Researcher: The target is an alpha/beta hydrolase from Betaproteobacteria: MSRPDALTALRGGSALMVLLPGALMKPQHMVDAGMFDAVEQRHLDLDLMAVDLQALGGCNRQALQVLRDDVLAPERARYAQIWLAGISRGGQLALSCLAEETAPVDGVCLLAPYPGSRLTINAIRRAGGLDTWVPDATELEDPEFRLWRWLKQPVLEMPLFVGYGAQDRFADSMHTLIERLPMAQRVEVEGGHDWAAWMPLWSQFLDVGHFGRQS

The starting minibinder is: MITLTLPLEDFFDLRDSLEAAADYAKENGLDKAIYRALVNMHNKAEDVLWATSPDAEERTVEF

The predicted pose of the binder on its target:
Amino acid sequence: MSRPDALTALRGGSALMVLLPGALMKPQHMVDAGMFDAVEQRHLDLDLMAVDLQALGGCNRQALQVLRDDVLAPERARYAQIWLAGISRGGQLALSCLAEETAPVDGVCLLAPYPGSRLTINAIRRAGGLDTWVPDATELEDPEFRLWRWLKQPVLEMPLFVGYGAQDRFADSMHTLIERLPMAQRVEVEGGHDWAAWMPLWSQFLDVGHFGRQS
Amino acid sequence: MITLTLPLEDFFDLRDSLEAAADYAKENGLDKAIYRALVNMHNKAEDVLWATSPDAEERTVEF
């Protein structure tokens, strides 16, 4: 599949935001929740492209390759800035992109990011924790383990926003990831692992001031 | 394609059982194909659990 299905709002913006849905989430769900309208209502100088990469595989290997080669690379000459925003599993994919390449985008917004499977977390714990763990060659074939290797000493050259709901059933799991990103702007709102939390978080992100306004 | 629909509590049990089986396979050096299949199945179940609010009564996974 050379390019996945995408929903766009192209308004001649100088920046592009690539939106990454979570598992079983379609780009249309992001539109229906109001993510596109929130940008339009603020008159931001920002184009949107929501792409469904979650159908490509369980370990993110193919999704990460498609994101880099078929989504980001074609747009780099067209925009002064390219940003990623990801929800849950889409947030993990955005972080994996940062782990694989120096400065692949100009900023990242994570909403309720998925930290990885319990298998990955347990393997690291059994090795004595993240600081002690040294991944083997088999583990390094998996982008999820490569993400956690990067989290040992994360280096970021761009803004990172991380938001989550205070009543998210997975909050404890997400905190194991979020604690490794001390440079991130961290925001907590009321709500669970659903749109009741994610839309207020998106709105707060858009209001940070990273993007210009269109007339 | 085969789909499996379970109540949420049984779906958590499915995910946990696949985790235990995959860990056992890795720790005891079982065939890599078996280990990879268990990991793949576990990850599919995990995606379903993380995709929606826990308030849903049932979850469905596609194999």

Modeller: The structures and binding effects here are model predictions, so experiments might show something different.

Researcher: What does K26W do? In the binder's first helix, Lys26 forms a salt bridge with target Glu139.

Modeller: It ranks about the same, so the starting design remains the current lead. Tryptophan gives up the bridge and only grazes target Arg126. New hydrogen bonds elsewhere may compensate.

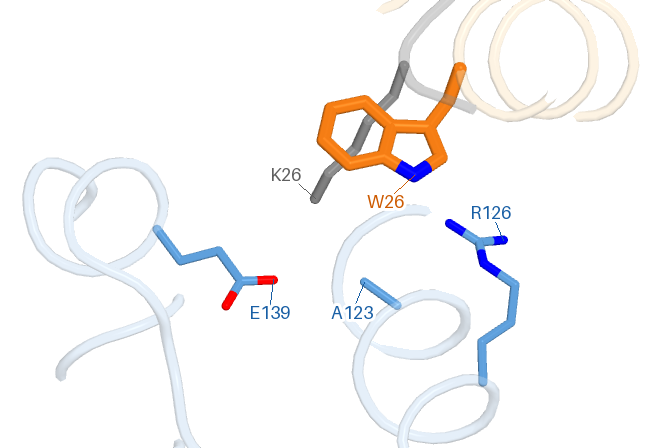
K26W, with the old side chain gray, the new one orange, and target Ala123, Arg126 and Glu139 blue. Only one of the repeated predictions is pictured each time, with dashes for its possible hydrogen bonds; the text counts only contacts that most of the models share.

Researcher: And D47M, in the second helix? Asp47 rests against target Ala23 and pairs with target Arg89.

Modeller: A large predicted gain makes this the current lead. Methionine packs against target Ala23, Arg89 and Tyr114, suggesting that nonpolar contact is worth more here than the salt bridge.

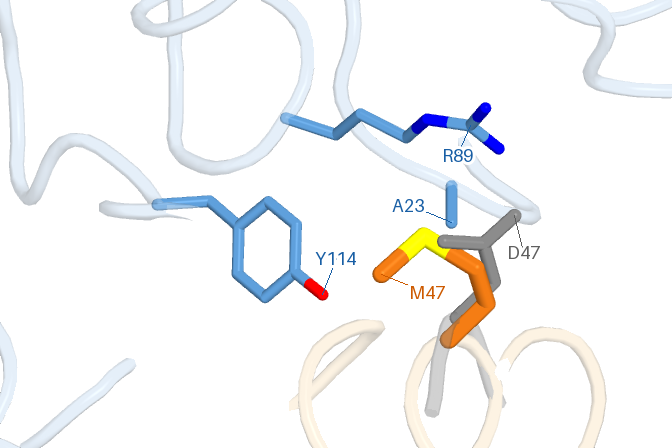
D47M beside target Ala23, Arg89 and Tyr114.

Researcher: What about H42F/T52R? His42, in the second helix, contacts target Arg118 and Leu119, while loop residue Thr52 brushes target His193.

Modeller: The pair ranks worse and is dropped. Phe42 keeps the same partners, and Arg52 reaches target Trp195 and Trp198 and bridges to Asp194. These added contacts don't explain the loss, and neither mutation can be singled out.

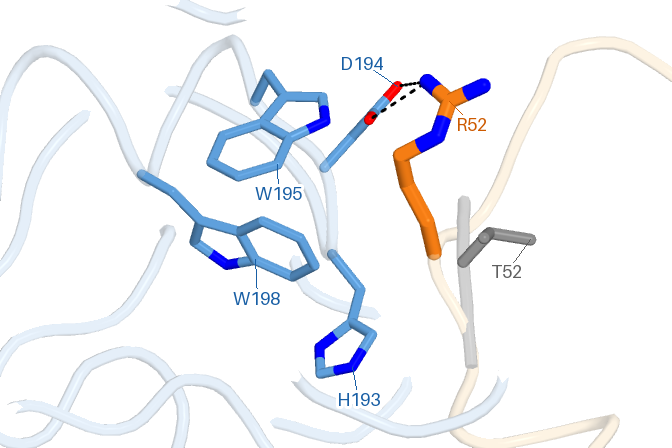
T52R with target His193, Asp194, Trp195 and Trp198.

Researcher: E46M replaces a second-helix glutamate that touches target Ser117 and hydrogen-bonds to target Tyr114 and the Arg118 backbone. How does it fare?

Modeller: It comes out behind in the prediction. Methionine touches all three, but loses the hydrogen bonds, which probably matter here.

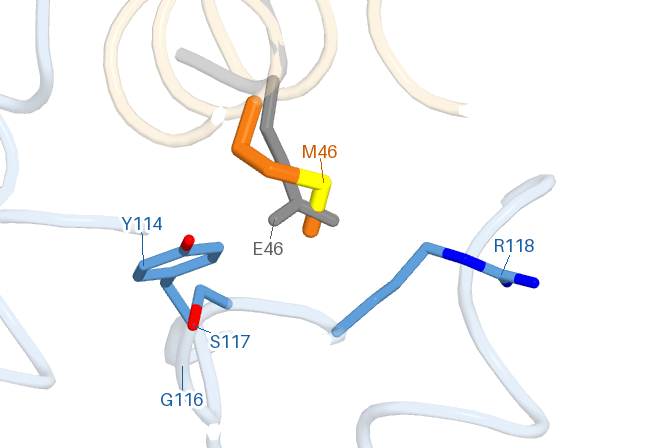
E46M among target Tyr114, Gly116, Ser117 and Arg118.

Researcher: And V39L? Val39, on the same helix, sits against target Leu119.

Modeller: The modelled interface deteriorates. Leucine, though larger, hardly reaches Leu119, so valine's compact shape may fit better.

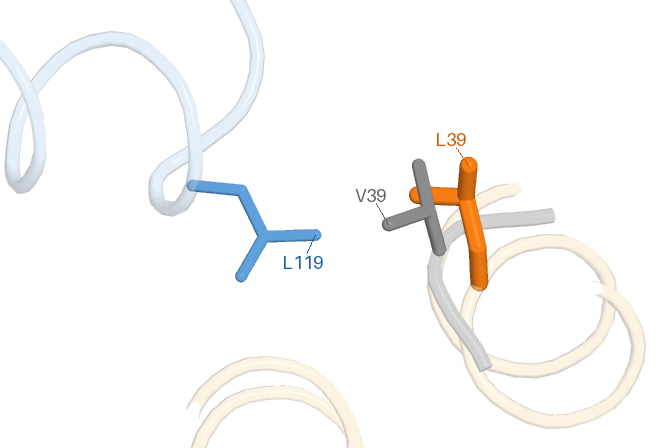
V39L next to target Leu119.

Researcher: What happens with S53Y? This binder loop serine lightly contacts target His193 and Asp194.

Modeller: It ranks far worse. Tyrosine finds no stable partner, and the binder shifts on the target, perhaps because the ring doesn't fit the earlier arrangement.

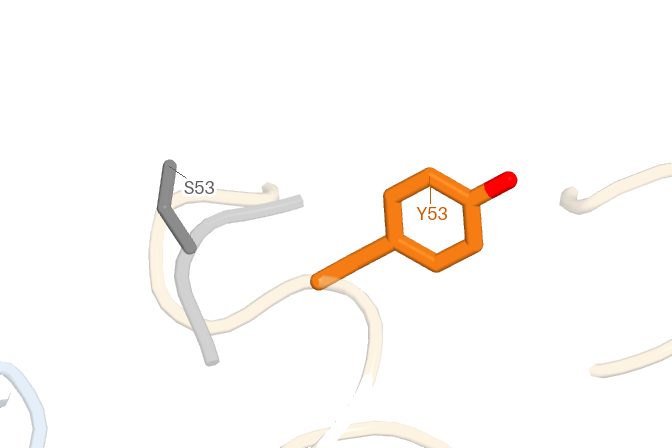
S53Y, with the old binder overlaid on the new pose.

Researcher: How about N40D/E46Q? Asn40, in the second helix, has no steady contact, and Glu46 has those hydrogen bonds to target Tyr114 and Arg118.

Modeller: This step comes out ahead in the prediction, and both mutations join D47M in the current lead. Asp40 lies against target Gly58 and Cys59 and bridges to Arg61, while Gln46 packs against target Tyr114 and Arg118. Binder Lys26 and Lys32 also gain bridges to target Asp136 and Glu141, respectively. The new charge pairs may help, but the two mutations' effects can't be separated.

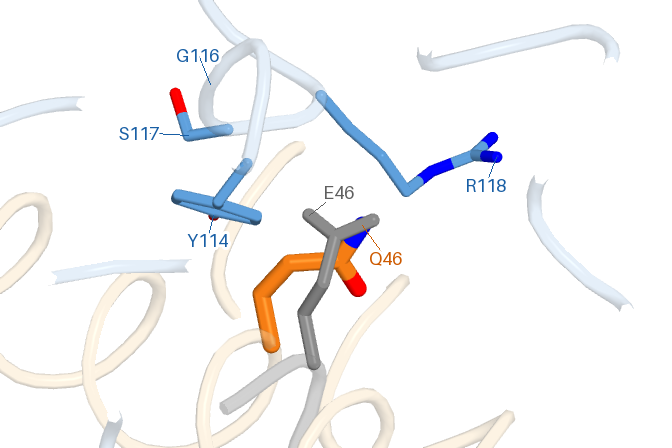
E46Q with target Tyr114, Gly116, Ser117 and Arg118.

Researcher: D23E lengthens a first-helix acid that pairs with target Arg126. What follows?

Modeller: The prediction is essentially level, and the current lead stays. Glutamate keeps the bridge and adds contact with target Leu119, so either acid seems to serve.

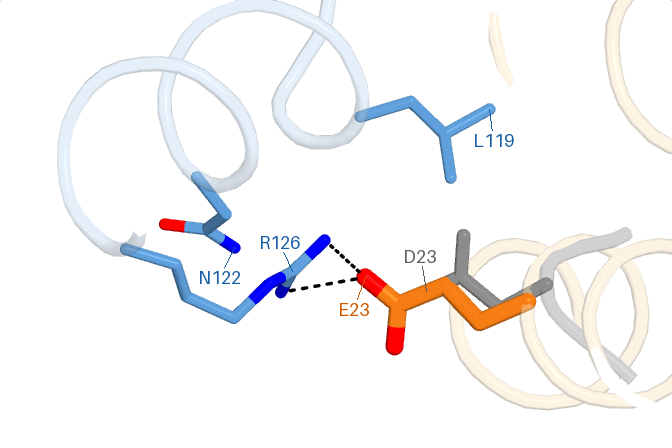
D23E near target Leu119, Asn122 and Arg126.

Researcher: And W50I? Trp50, in the second helix, lies among target Tyr114, Pro115, Phe170, Ser173, Met174 and His193.

Modeller: That is a large predicted loss. Of those partners, isoleucine retains Tyr114 and Phe170, while adding target Ala23 and a backbone hydrogen bond to Arg169. It probably can't fill the pocket as the broad indole ring does.

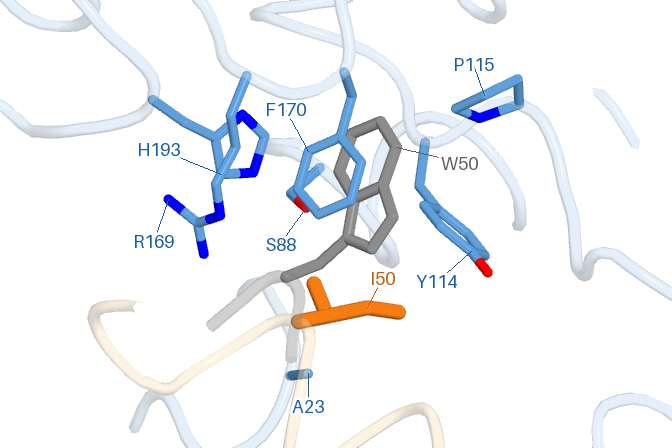
W50I amid target Ala23, Tyr114, Pro115, Arg169, Phe170 and His193.

Researcher: What does D40K do, given Asp40's contacts with target Gly58, Cys59 and Arg61?

Modeller: It is computed to be strongly unfavorable. Lysine holds none of them, plausibly because Arg61 repels its positive charge.

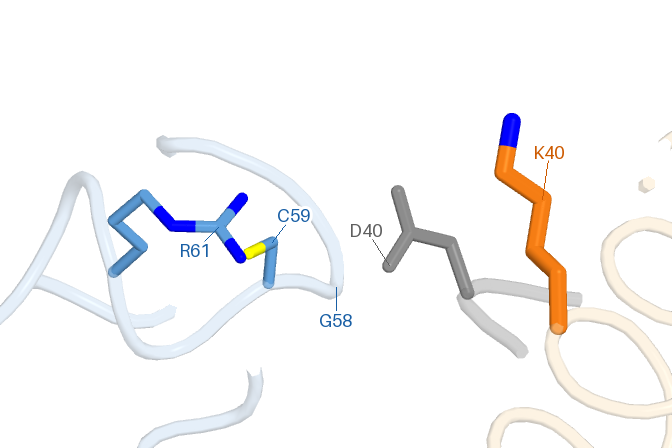
D40K with target Gly58, Cys59 and Arg61.

Researcher: And Y35L? Tyr35, in the second helix, leans on target Thr138.

Modeller: The modelled interface deteriorates sharply. Leucine makes no lasting contact, and binder Lys26 loses target Asp136, Thr138 and Glu139. The ring may help seat the binder against that patch.

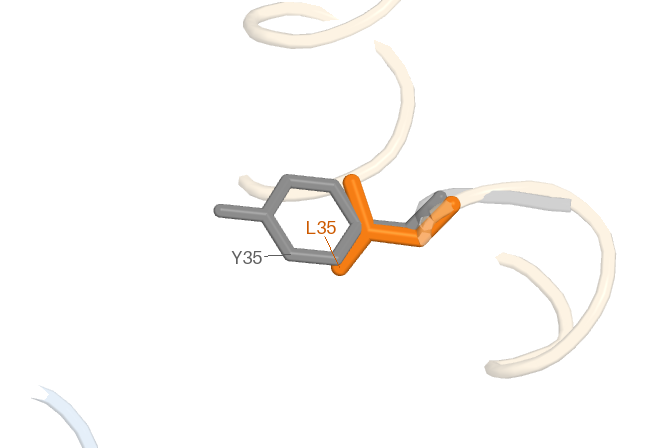
Y35L, with the old binder superimposed on the new pose.

Researcher: What about D40P/P54V? Asp40 meets target Gly58, Cys59 and Arg61, and loop residue Pro54 touches target Arg169.

Modeller: Together they rank far worse. Neither new residue keeps a steady contact, and the binder moves. Proline removes the charge and may distort the helix, though losing Pro54 could also contribute.

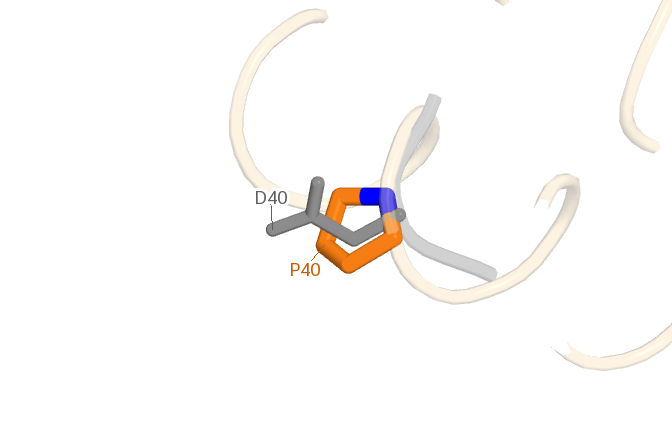
D40P, with the old binder laid over the new pose.

Researcher: R36Q changes a second-helix arginine that bridges to target Glu141 but also lies against the like-charged target Arg61. What is the result?

Modeller: It comes out far behind in the prediction. Glutamine has no stable partner, and binder Lys26 again loses its bridges. Attraction to the acidic patch apparently outweighs any repulsion from Arg61.

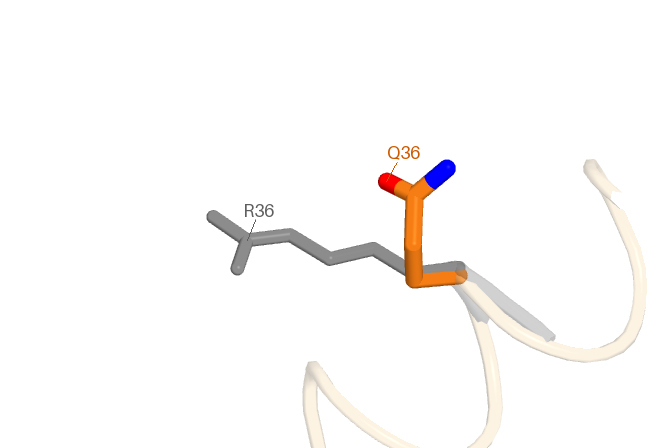
R36Q, with the old binder placed on the new pose.

Researcher: And R15F? Arg15, in the first helix, lies against another positive residue, target Arg118.

Modeller: The modelled interface improves, and this becomes the current lead. Phenylalanine still packs against Arg118, likely keeping useful contact without the repulsion. Elsewhere, binder Asn43 and Gln46 gain hydrogen bonds to target Ser117 and Tyr114, respectively.

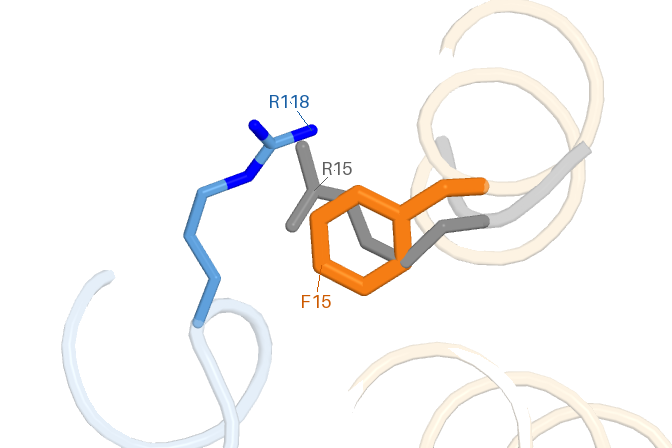
R15F beside target Arg118.

Researcher: How does D23Q/D40E do? Asp23 pairs with target Arg126, while Asp40 now only skims target Gly58 and Cys59.

Modeller: It ranks about even and isn't kept. Gln23 hydrogen-bonds to Arg126, and Glu40 touches target Gly57 and bonds to the backbone of Gly58 and Cys59. Both mutations may be neutral, or their effects may cancel.

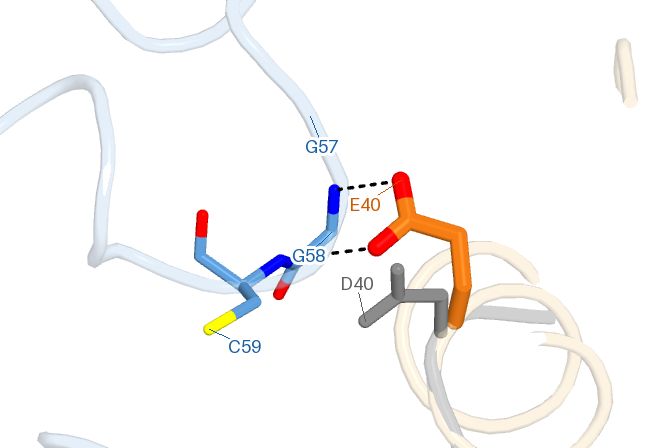
D40E alongside target Gly57, Gly58 and Cys59.

Researcher: And D40L, at that same light contact with target Gly58 and Cys59?

Modeller: It gives a predicted loss. Leucine rests on Gly58, but binder Asn43 loses its packing and hydrogen bond there. This stretch of target backbone seems to prefer polar neighbors.

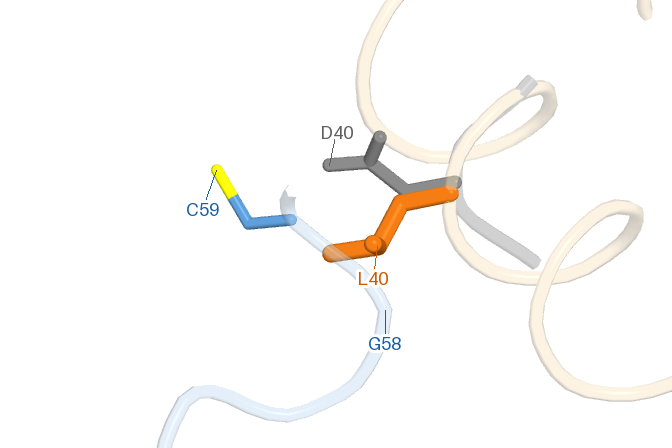
D40L near target Gly58 and Cys59.

Researcher: What of L49Q? Leu49, in the second helix, just brushes target Arg169 and Phe170.

Modeller: It ranks far worse. Glutamine brushes the same residues, so local contacts don't explain it. Binder Asn43 and Lys44 lose hold of target Gly58, which may mean leucine helps position the helix.

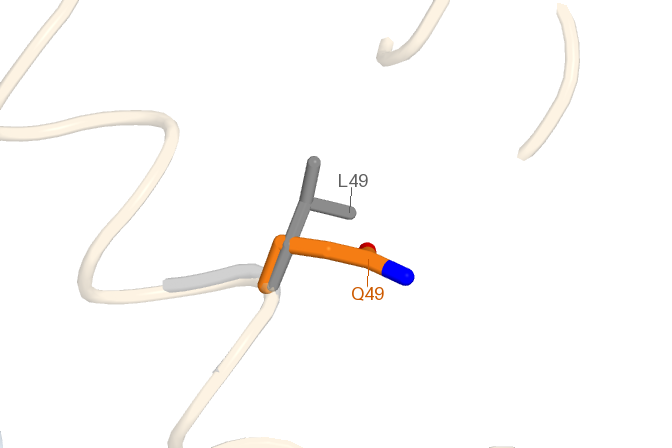
L49Q in close-up, with no target residue near enough to draw.

Researcher: And F15K/D23E? Phe15 rests on target Arg118, and Asp23 bridges to target Arg126.

Modeller: The pair is computed to be highly unfavorable. Lys15 puts positive charge back beside Arg118, which loses its bridge to binder Asp16. Glu23 keeps its bridge and touches target Leu119. Since D23E alone is neutral in an earlier step, F15K is the likelier cause.

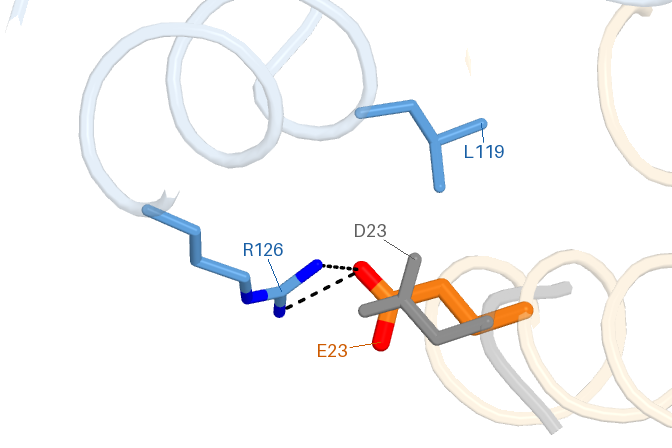
D23E with target Leu119 and Arg126.

Researcher: Which design is best overall?

Modeller: The one carrying R15F/N40D/E46Q/D47M, which ranks far better than the start and has a confidently predicted interface: MITLTLPLEDFFDLFDSLEAAADYAKENGLDKAIYRALVDMHNKAQMVLWATSPDAEERTVEF

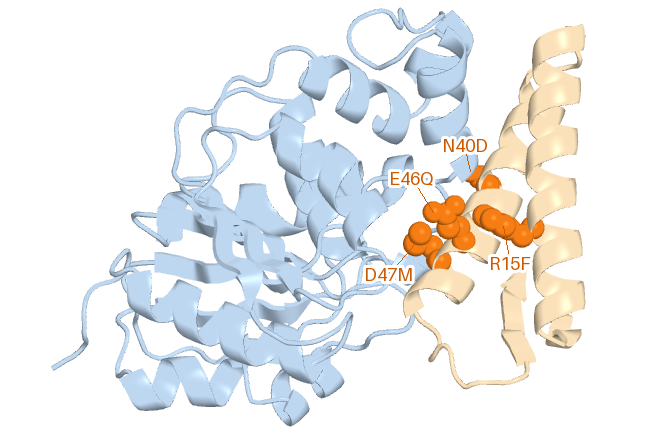
The final complex, with the target pale blue, the binder pale orange and the mutated side chains as orange spheres.

Researcher: So what does this target want from a binder?

Modeller: The predictions favor a nonpolar anchor on the second helix, with Trp50 in the pocket around target Tyr114 and Phe170, and Met47 against target Ala23 and Arg89. They lean toward a hydrogen-bonding side chain at binder position 46, an acid at 40 and valine at 39. Binder Lys26, Lys32 and Arg36 complement the target's acidic patch, with Tyr35 on target Thr138. On the first helix, they favor an uncharged ring at 15 beside target Arg118, while binder Asp16 and Glu19 pair with that arginine and Asp23 with target Arg126.

They disfavor positive charge at binder positions 15 and 40, leucine at 40, smaller replacements for Trp50 or Tyr35, neutralizing Arg36, and a bulky ring at 53. They also favor keeping Leu49, even though it scarcely meets the target.